Fitting a nanobody to D,D-heptose 1,7-bisphosphate phosphatase

A protein surface that mixes oily side chains with charges and exposed backbone sets a binder two tasks at once. It must cover the nonpolar groups, and it must offer the polar ones partners to replace the water they lose. The site studied here, a patch of helices, strands and loops on bacterial D,D-heptose 1,7-bisphosphate phosphatase, is such a surface.

Target sequence: MLPEKRRELVLPTHSSEKKLCVAFFDADNTLRETHSKKRSPHGRHDVLIYRHATDKLRAMSEAGWLLAIVSNQAGISLGYISEAEVEDAMQETLSQFAACGAIFGYYDFAEKYDENRKPGTEMAWRLERKLHQVKRKIDWQQSIMVGDAAWKKGNDLRPDGAPGDDHSDSDRLFAENIALKHPGFAFFHPRDFFGRQIS

Starting nanobody: QVQLQESGGGLVQAGGSLRLSCAASERISSFLSVGWYRQAPGKEREFVAWIRSDGSTDYADSVKGRFTISRDNAKNTVYLQMNSLKPEDTAVYYCAAFSRTRLGIEFYWGQGTQVTVSS

Here is the predicted structure of the unmutated complex.
């Protein structure tokens, strides 16, 4: 069973009734790319999931992790893409992963520059509130964020000392902001978490 | 490479007890969680129990009150004590562990041990 709309929660099959491990993911250039070469997909047919990510995500699903997408989509408020196109692309992303056994039970996105936008943490707190409504808590010590906006070019160094090459740091700072409240919450870059994509 | 080895499976009568063991080739205190899953014939694998690095535990509803997960850091072993066994507990039981590394989360699975509960 998959979410049918943004912010709909579908619990993992046979999950614990106390605490869930949650893995938060960025969407674009973390889980998927586009046929059009744009940063975000324009509709369903533009979605190409990263096939090299599917084995680990399937293993996480089988282990009862809640897989969640939290995406910045300011192109909506800027007029570059419609909310419907973003919604359709999210649905297609979930469908393609589900065909490989990787089940995402939640997705959310920020349409504009407000507190929903990463590195702001409102999308995480919204999911937490929805889980509380169904008598579940997030296991923050085990939970993680994965995203390609980590070490900003011209500003950051990567953990191995190399210059940062990402367009933004919003995914890493999202995780760091969560970790201020919940020590132990971790961040990973998708090239490390999933391994490198063959290009 | 982390290796997990299950033992203690077998045939037991309904109402009986069995204790499963999972020995790890690495220190179990370094894992975020160690736990048990099971898979019955024709069914999907399902969560049974976890013990976290802080000692907290979780159980599937179907086993609460009957199964107890524990660990012995000195023996590098996690145990599943299964009491009041029912035929529906018949399955292959898998030990699983998750560790956090600098680069990500790594998942490890044992080969499984058969538990058969006769009525």
């Amino acid at each position: 069973m998959l979410p049918e709309k943004r912010r709909e929660l579908v619990l993992p099959t046979h999950s614990s009734e106390k605490k869930l491990c949650v893995a938060f993911f960025d969407a674009d250039n973390t889980l998927r790319e586009t046929h059009s070469k744009k940063r975000s997909p324009h509709g369903r047919h533009d979605v190409l999931i990263y096939r090299h990510a599917t084995d680990k995500l399937r293993a996480m699903s089988e282990a009862g992790w809640l897989l969640a997408i939290v995406s910045n989509q300011a192109g909506i408020s800027l007029g570059y893409i419609s909310e419907a196109e973003v919604e359709d692309a999210m649905q297609e992303t979930l469908s393609q992963f589900a065909a490989c056994g990787a089940i995402f039970g939640y997705y959310d996105f920020a349409e504009k520059y407000d507190e929903n936008r990463k590195p702001g943490t409102e999308m995480a707190w919204r999911l937490e509130r929805k889980l509380h409504q169904v008598k579940r808590k997030i296991d923050w010590q085990q939970s993680i964020m994965v995203g390609d906006a980590a070490w900003k070019k011209g500003n950051d160094l990567r953990p191995d000392g190399a210059p940062g090459d990402d367009h933004s740091d919003s995914d890493r700072l999202f995780a760091e902001n969560i970790a201020l409240k919940h020590p132990g919450f971790a961040f990973f870059h998708p090239r490390d978490f999933f391994g490198r994509q063959i290009s | 490479q982390v290796q997990l080895q299950e033992s203690g499976g077998g045939l037991v009568q309904a109402g009986g007890s069995l204790r499963l063991s999972c020995a790890a080739s690495e220190r179990i205190s370094s894992f975020l969680s160690v736990g048990w899953y099971r898979q019955a014939p024709g069914k999907e694998r399902e969560f049974v129990a976890w013990i976290r690095s802080d000692g907290s535990t979780d159980y599937a509803d179907s086993v609460k009150g009957r199964f107890t997960i524990s660990r012995d850091n000195a023996k590098n072993t996690v145990y599943l004590q299964m009491n009041s066994l029912k035929p529906e507990d018949t399955a292959v039981y898998y030990c699983a562990a998750f560790s956090r590394t600098r680069l990500g989360i790594e998942f490890y699975w044992g080969q499984g041990t058969q538990v058969t509960v006769s009525s």

Every structure and outcome below is predicted by computer, and none has been measured. Residues are numbered sequentially along each chain, without an antibody numbering scheme. Replacements are made in the nanobody, whose binding loops are CDR1, CDR2 and CDR3. Each mutant is built from and ranked against the current lead, which at first is the starting nanobody.

1. Q: What does Ser33→Ala do in CDR1? A: The mutant ranks lower. Ser33 hydrogen-bonds to target Gln142, and alanine is both smaller and without a hydroxyl. The model cannot place this mutant reliably, so it is unclear which difference matters. The lead keeps serine.

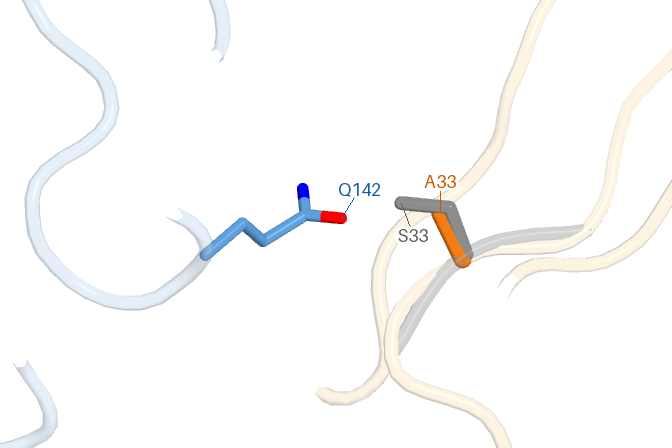
Ser33→Ala is laid onto the lead's pose beside target Gln142, with the old side chain gray, the new one orange and target residues blue. In every panel, a dashed line is a polar contact in that particular model; the discussion ignores those that don't recur across predictions.

2. Q: How does Ser33→Leu/Ile105→Leu fare? A: It ranks about level with the current lead. Leu33 gives up the hydrogen bond to target Gln142 and only grazes target Ala63, which suggests that the bond is dispensable. In CDR3, Leu105 keeps isoleucine's backbone hydrogen bond to target Lys56 and its packing against target Ile144 and Phe193, and adds target Met60 and Trp65. Elsewhere, binder Trp50 and Phe98 gain contacts while binder Tyr37 and Glu46 lose theirs. Gains and losses may cancel, and neither replacement is kept.

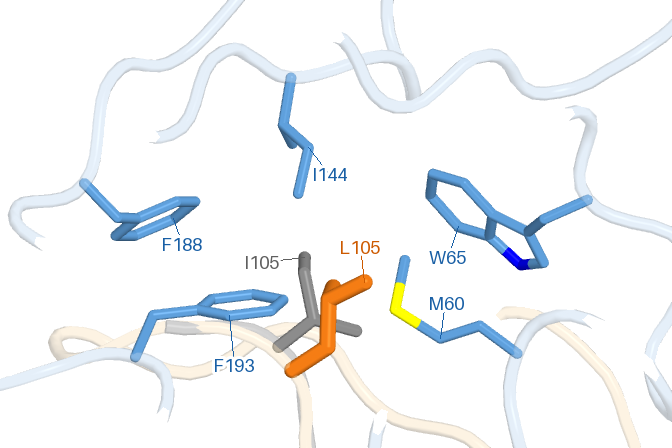
Ile105→Leu is shown among target Met60, Trp65, Ile144, Phe188 and Phe193.

3. Q: What follows from Ser30→Gly/Leu103→Arg? A: The pair is expected to hurt. Ser30 in CDR1 has no lasting contact with the target, while Leu103 in CDR3 rests against target Asp192. Arginine might seem a natural partner for that acid, but no dependable complex emerges. Glycine could loosen CDR1, although the effects of the two replacements cannot be separated. Both are dropped.

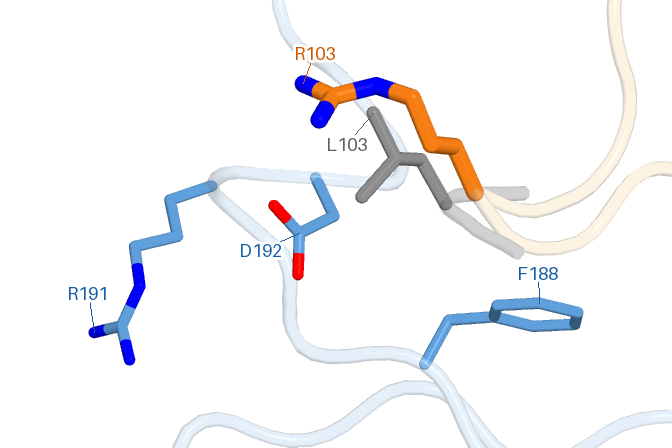
Leu103→Arg is shown with target Phe188, Arg191 and Asp192.

4. Q: Where does the CDR3 mutant Arg100→Ser/Leu103→Val rank? A: Lower, so the lead stands. Arg100 hydrogen-bonds to the target backbone at Gln141, Gln142 and Gly184, and lies against target Ala186 and Phe188. Serine is too short to span these groups, and valine shortens the side chain that meets target Asp192. Losing arginine's reach is a plausible cause, but the mutant's placement is uncertain and either replacement could contribute.

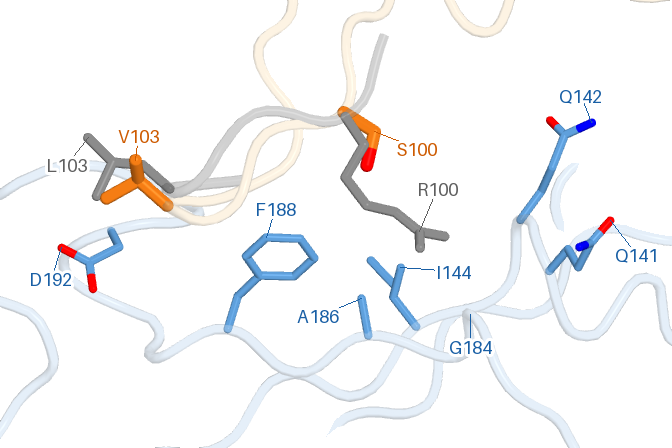
Arg100→Ser/Leu103→Val is shown with target Gln141, Gln142, Gly184, Ala186, Phe188 and Asp192.

5. Q: What is the effect of Arg100→Tyr/Thr101→Gly? A: By the model, this mutant is less likely to bind. Tyrosine is large, but its hydroxyl cannot reproduce arginine's fan of hydrogen-bond donors. Thr101 only brushes target Phe188, though glycine there could make CDR3 floppier. With no well-defined complex, both explanations remain inferences, and the pair is set aside.

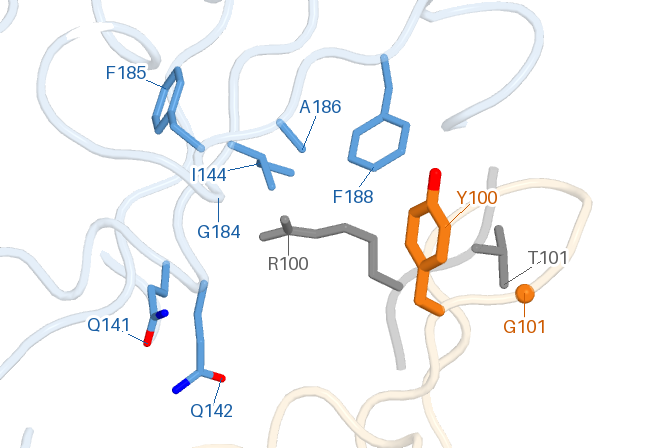
Arg100→Tyr/Thr101→Gly is laid onto the lead's pose near target Gln141, Gln142, Gly184 and Phe188.

6. Q: How does Asp54→Glu in CDR2 compare? A: The ranking hardly moves. Asp54 skims target Gln141, whereas the longer glutamate sits near target Asp139, a like charge. The nanobody shifts, bringing binder Trp50 against target Ala63 and binder Arg45 near the similarly charged target Arg58. Binder Ser33 lets go of target Gln142, and binder Tyr37 of target Ala63. The rearrangement brings no predicted advantage, so Asp54 stays.

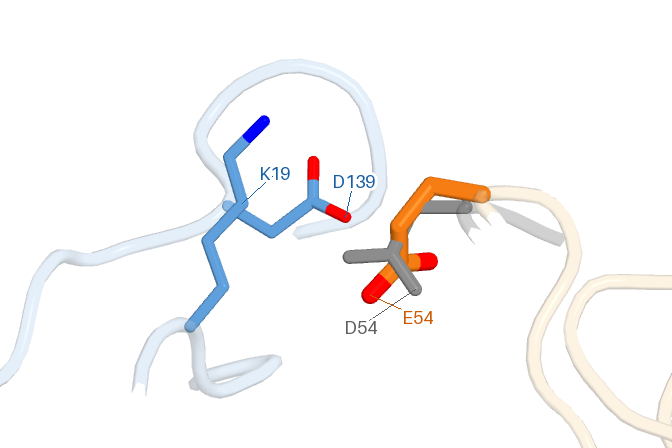
Asp54→Glu is shown near target Lys19 and Asp139, with the old binder laid onto the new pose.

7. Q: What happens with Arg52→Glu/Phe98→Pro? A: The mutant ranks lower and is not kept. Arg52 in CDR2 forms a salt bridge with target Asp139 and leans on target Lys19 and Gln142, so glutamate would put acid beside acid. Phe98 in CDR3 scarcely reaches target Trp65, but proline constrains the backbone and removes its amide hydrogen. Either change could explain why the model settles on no clear arrangement.

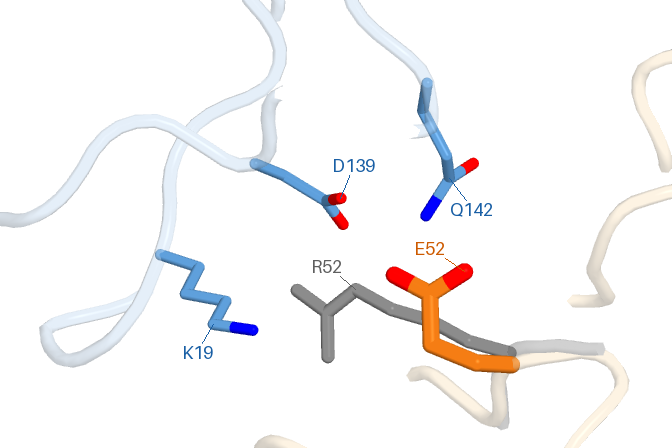
Arg52→Glu is laid onto the lead's pose beside target Lys19, Asp139 and Gln142.

8. Q: What does Arg100→Phe do on its own? A: It is expected to hurt. A phenyl ring could in principle cover target Ala186 and Phe188, but it cannot donate arginine's hydrogen bonds to the target backbone. The predicted complex is unreliable, yet this single replacement isolates position 100 and suggests that bulk alone is not enough. Arginine stays.

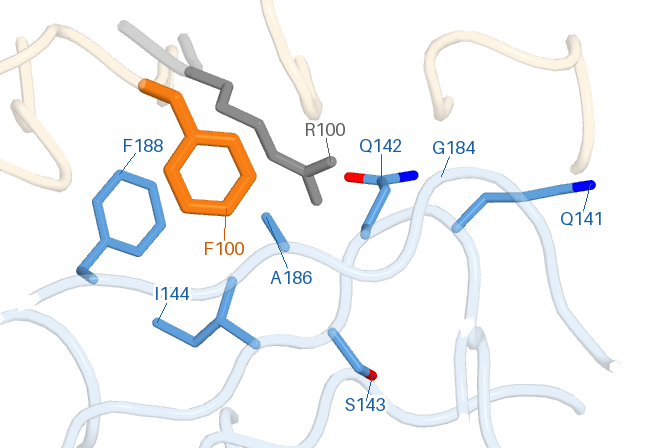
Arg100→Phe is shown with target Gln141, Gln142, Ser143, Gly184, Ala186 and Phe188.

9. Q: How does the model judge Thr57→Tyr in CDR2? A: It rates the mutant less likely to bind. Thr57 makes only glancing contact with target Lys18, and the tyrosine mutant cannot be positioned with confidence. The contacts do not explain this result. The lead is unchanged.

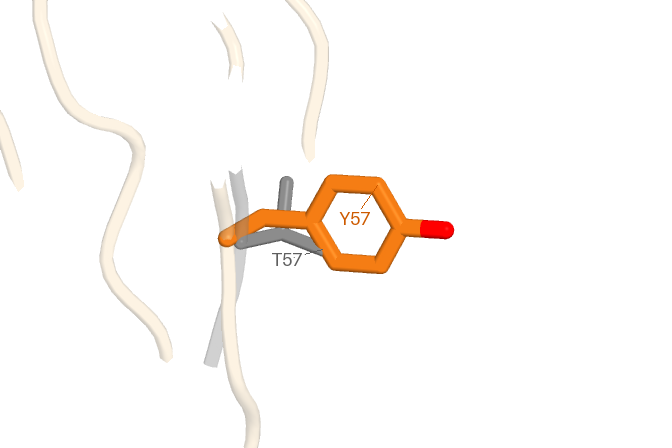
Thr57→Tyr is laid onto the lead's pose, with no target residue near enough to draw.

10. Q: What comes of Phe98→Met in CDR3? A: It ranks higher and becomes the current lead. Where phenylalanine hardly meets target Trp65, methionine nestles against both target Trp65 and Ala63. A flexible nonpolar chain probably fits this patch more easily than a rigid ring. The nanobody also shifts: binder Glu44 forms a salt bridge with target Arg58, binder Trp50 meets target Ala63, and binder Asp58 meets target His14. Binder Ser33 loses its hydrogen bond, and binder Tyr37 and Glu46 lose their packing against target Ala63 and His14, respectively.

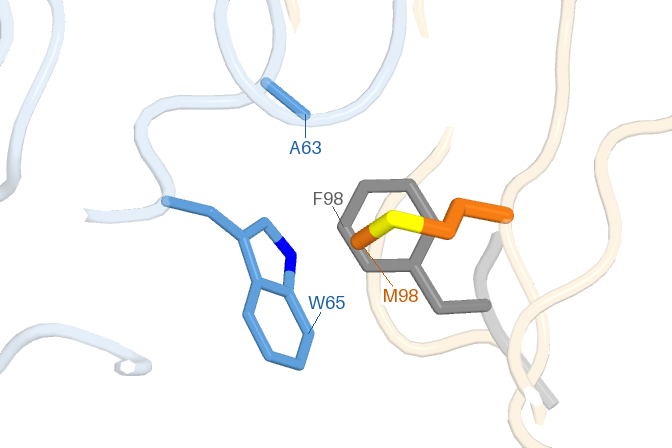
Phe98→Met is shown beside target Ala63 and Trp65.

11. Q: Where does Trp50→Tyr in CDR2 land? A: It ranks below the current lead. Trp50 lies against target Ala63. Tyrosine keeps that contact, reaches target His14 and hydrogen-bonds to the backbone of both, while binder Tyr37 loses its packing with target Glu62. The new bonds may not repay the cost of displacing water and giving up the broader ring. Tryptophan is retained.

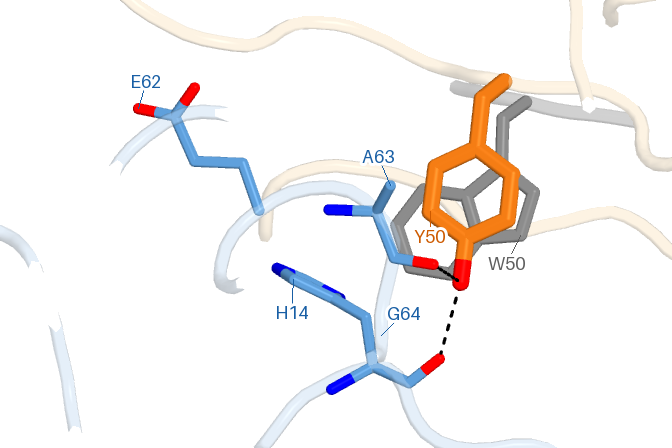
Trp50→Tyr is shown with target His14, Glu62, Ala63 and Gly64.

12. Q: How does Asp58→Gln/Arg100→Tyr turn out? A: It ranks far lower and is discarded. In the lead, Asp58 of CDR2 sits against target His14, and Arg100 still bonds to the target backbone at Gln141, Gln142 and Gly184. The mutant yields no trustworthy complex. The earlier results at position 100 make the loss of arginine the likelier cause, though glutamine may add to it.

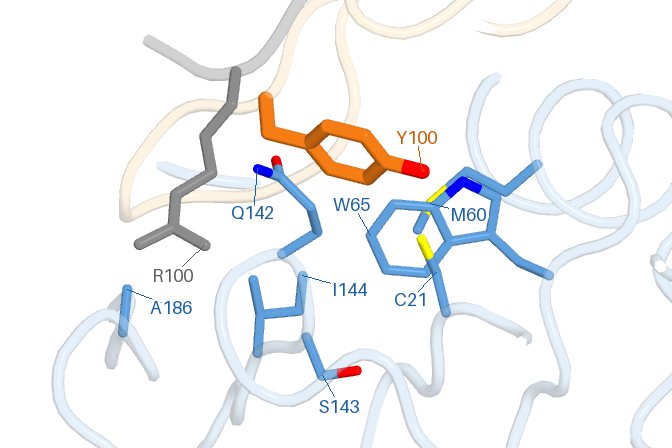
Arg100→Tyr is laid onto the lead's pose near target Trp65, Gln142, Ser143, Ile144 and Ala186.

13. Q: What does Leu103→Arg/Phe107→Leu do in CDR3? A: The pair is expected to help, and both replacements enter the lead. Leu103 rests against target Asp192, whereas arginine only skims target Phe188, Asp192 and Phe193, with no salt bridge. Leu107 keeps phenylalanine's contact with target Ala59 but leaves target Met60. Meanwhile binder Met98 reaches target Ala59, binder Phe47 meets target Glu62, and binder Arg52 hydrogen-bonds to the backbone of target Ala63. The smaller residue at 107 may let the nanobody settle against this helix, but neither replacement is tested alone.

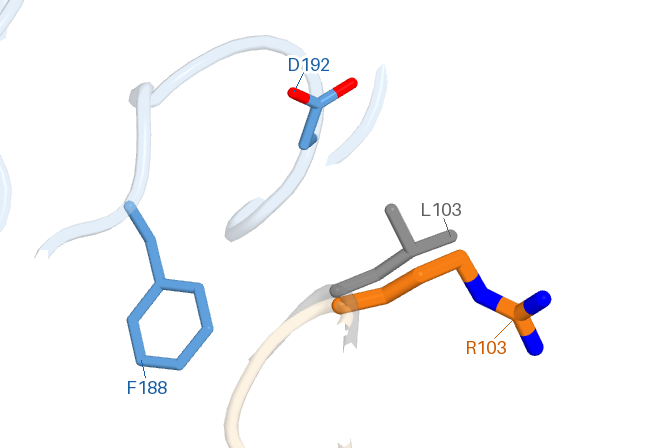
Leu103→Arg is shown beside target Phe188 and Asp192.

14. Q: How does Asp58→Asn affect the prediction? A: The mutant is more likely to bind, by the model, and takes over as the current lead. Asp58 by now both touches and hydrogen-bonds to target His14, and asparagine keeps the contact without that bond. Binder Ser56 gains packing and a hydrogen bond with target Glu17, while binder Glu44 loses its salt bridge and binder Arg52 loses a bond to the backbone of target His14. A neutral amide of the same length may suit a neighborhood containing the acidic target Glu17 and Glu62.

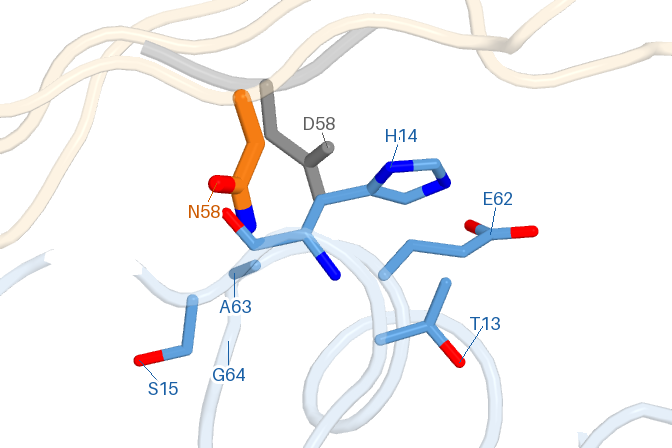
Asp58→Asn is shown with target Thr13, His14, Ser15, Glu62, Ala63 and Gly64.

15. Q: What results from Leu32→His/Arg103→Leu? A: This mutant ranks higher, and both replacements are kept. In CDR1, Leu32 lies against target Gln142, whereas histidine fits against target Cys21, Ala63 and Trp65 and hydrogen-bonds to that tryptophan. Position 103 makes the same faint contacts with either side chain. Binder Arg100 gains packing with target Phe188 and loses its bond to the backbone of target Gln142. The contacts point to histidine, a ring that can both pack and bond, although the paired change leaves this unproven.

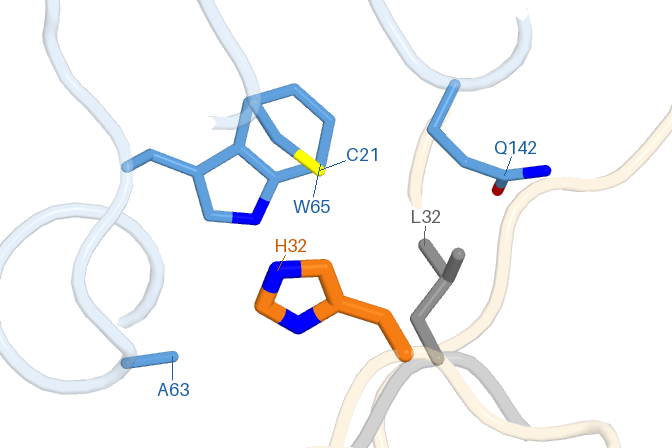
Leu32→His is shown among target Cys21, Ala63, Trp65 and Gln142.

The best design overall is mutant 15, which ranks far higher than the start and has a confidently predicted interface. It carries Leu32→His/Asp58→Asn/Phe98→Met/Phe107→Leu, with position 103 back at leucine.

Final nanobody: QVQLQESGGGLVQAGGSLRLSCAASERISSFHSVGWYRQAPGKEREFVAWIRSDGSTNYADSVKGRFTISRDNAKNTVYLQMNSLKPEDTAVYYCAAMSRTRLGIELYWGQGTQVTVSS

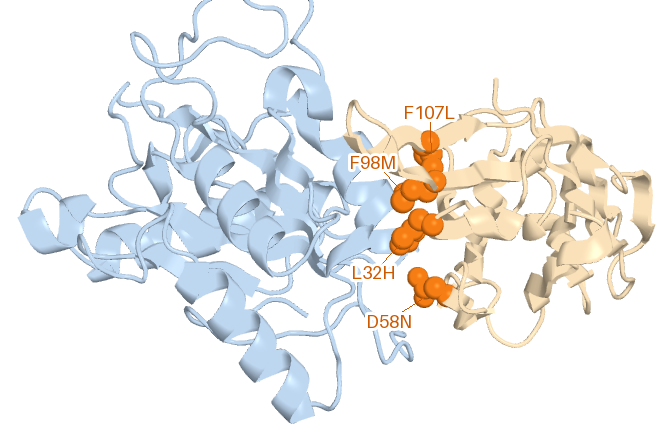
The whole final complex is shown with the target pale blue, the binder pale orange and the side chains that differ from the start as orange spheres.

The predictions favor a binder that closely covers target Ala59, Met60, Glu62, Ala63 and Trp65. On the binder, that means flexible, nonpolar methionine at 98 and broad tryptophan at 50, probably helped by histidine at 32 and leucine at 107. Framework Tyr37 and Phe47 meet target Glu62. A branched aliphatic residue at binder position 105 extends the nonpolar contact to target Ile144 and Phe193.

Around this patch, the predictions favor well-placed polar groups. Binder Arg100 bonds to the target backbone at Gln141, Ser143 and Gly184, and neutral binder Asn58 bonds to the backbone of target Glu62. Binder Lys64 hydrogen-bonds to target His14, while salt bridges join binder Arg52 to target Glu17 and binder Glu106 to target Lys56.

The clearest thing to avoid is replacing binder Arg100, since every mutant without it ranks lower. The model also disfavors alanine at binder position 33 and tyrosine at 50 or 57. Glycine or proline in the loops and charge reversal at 52 deserve caution, although they appear only in paired replacements. Extra hydrogen bonds alone do not ensure a higher rank, and the predictions seem to favor side chains that also fit the shape of the site.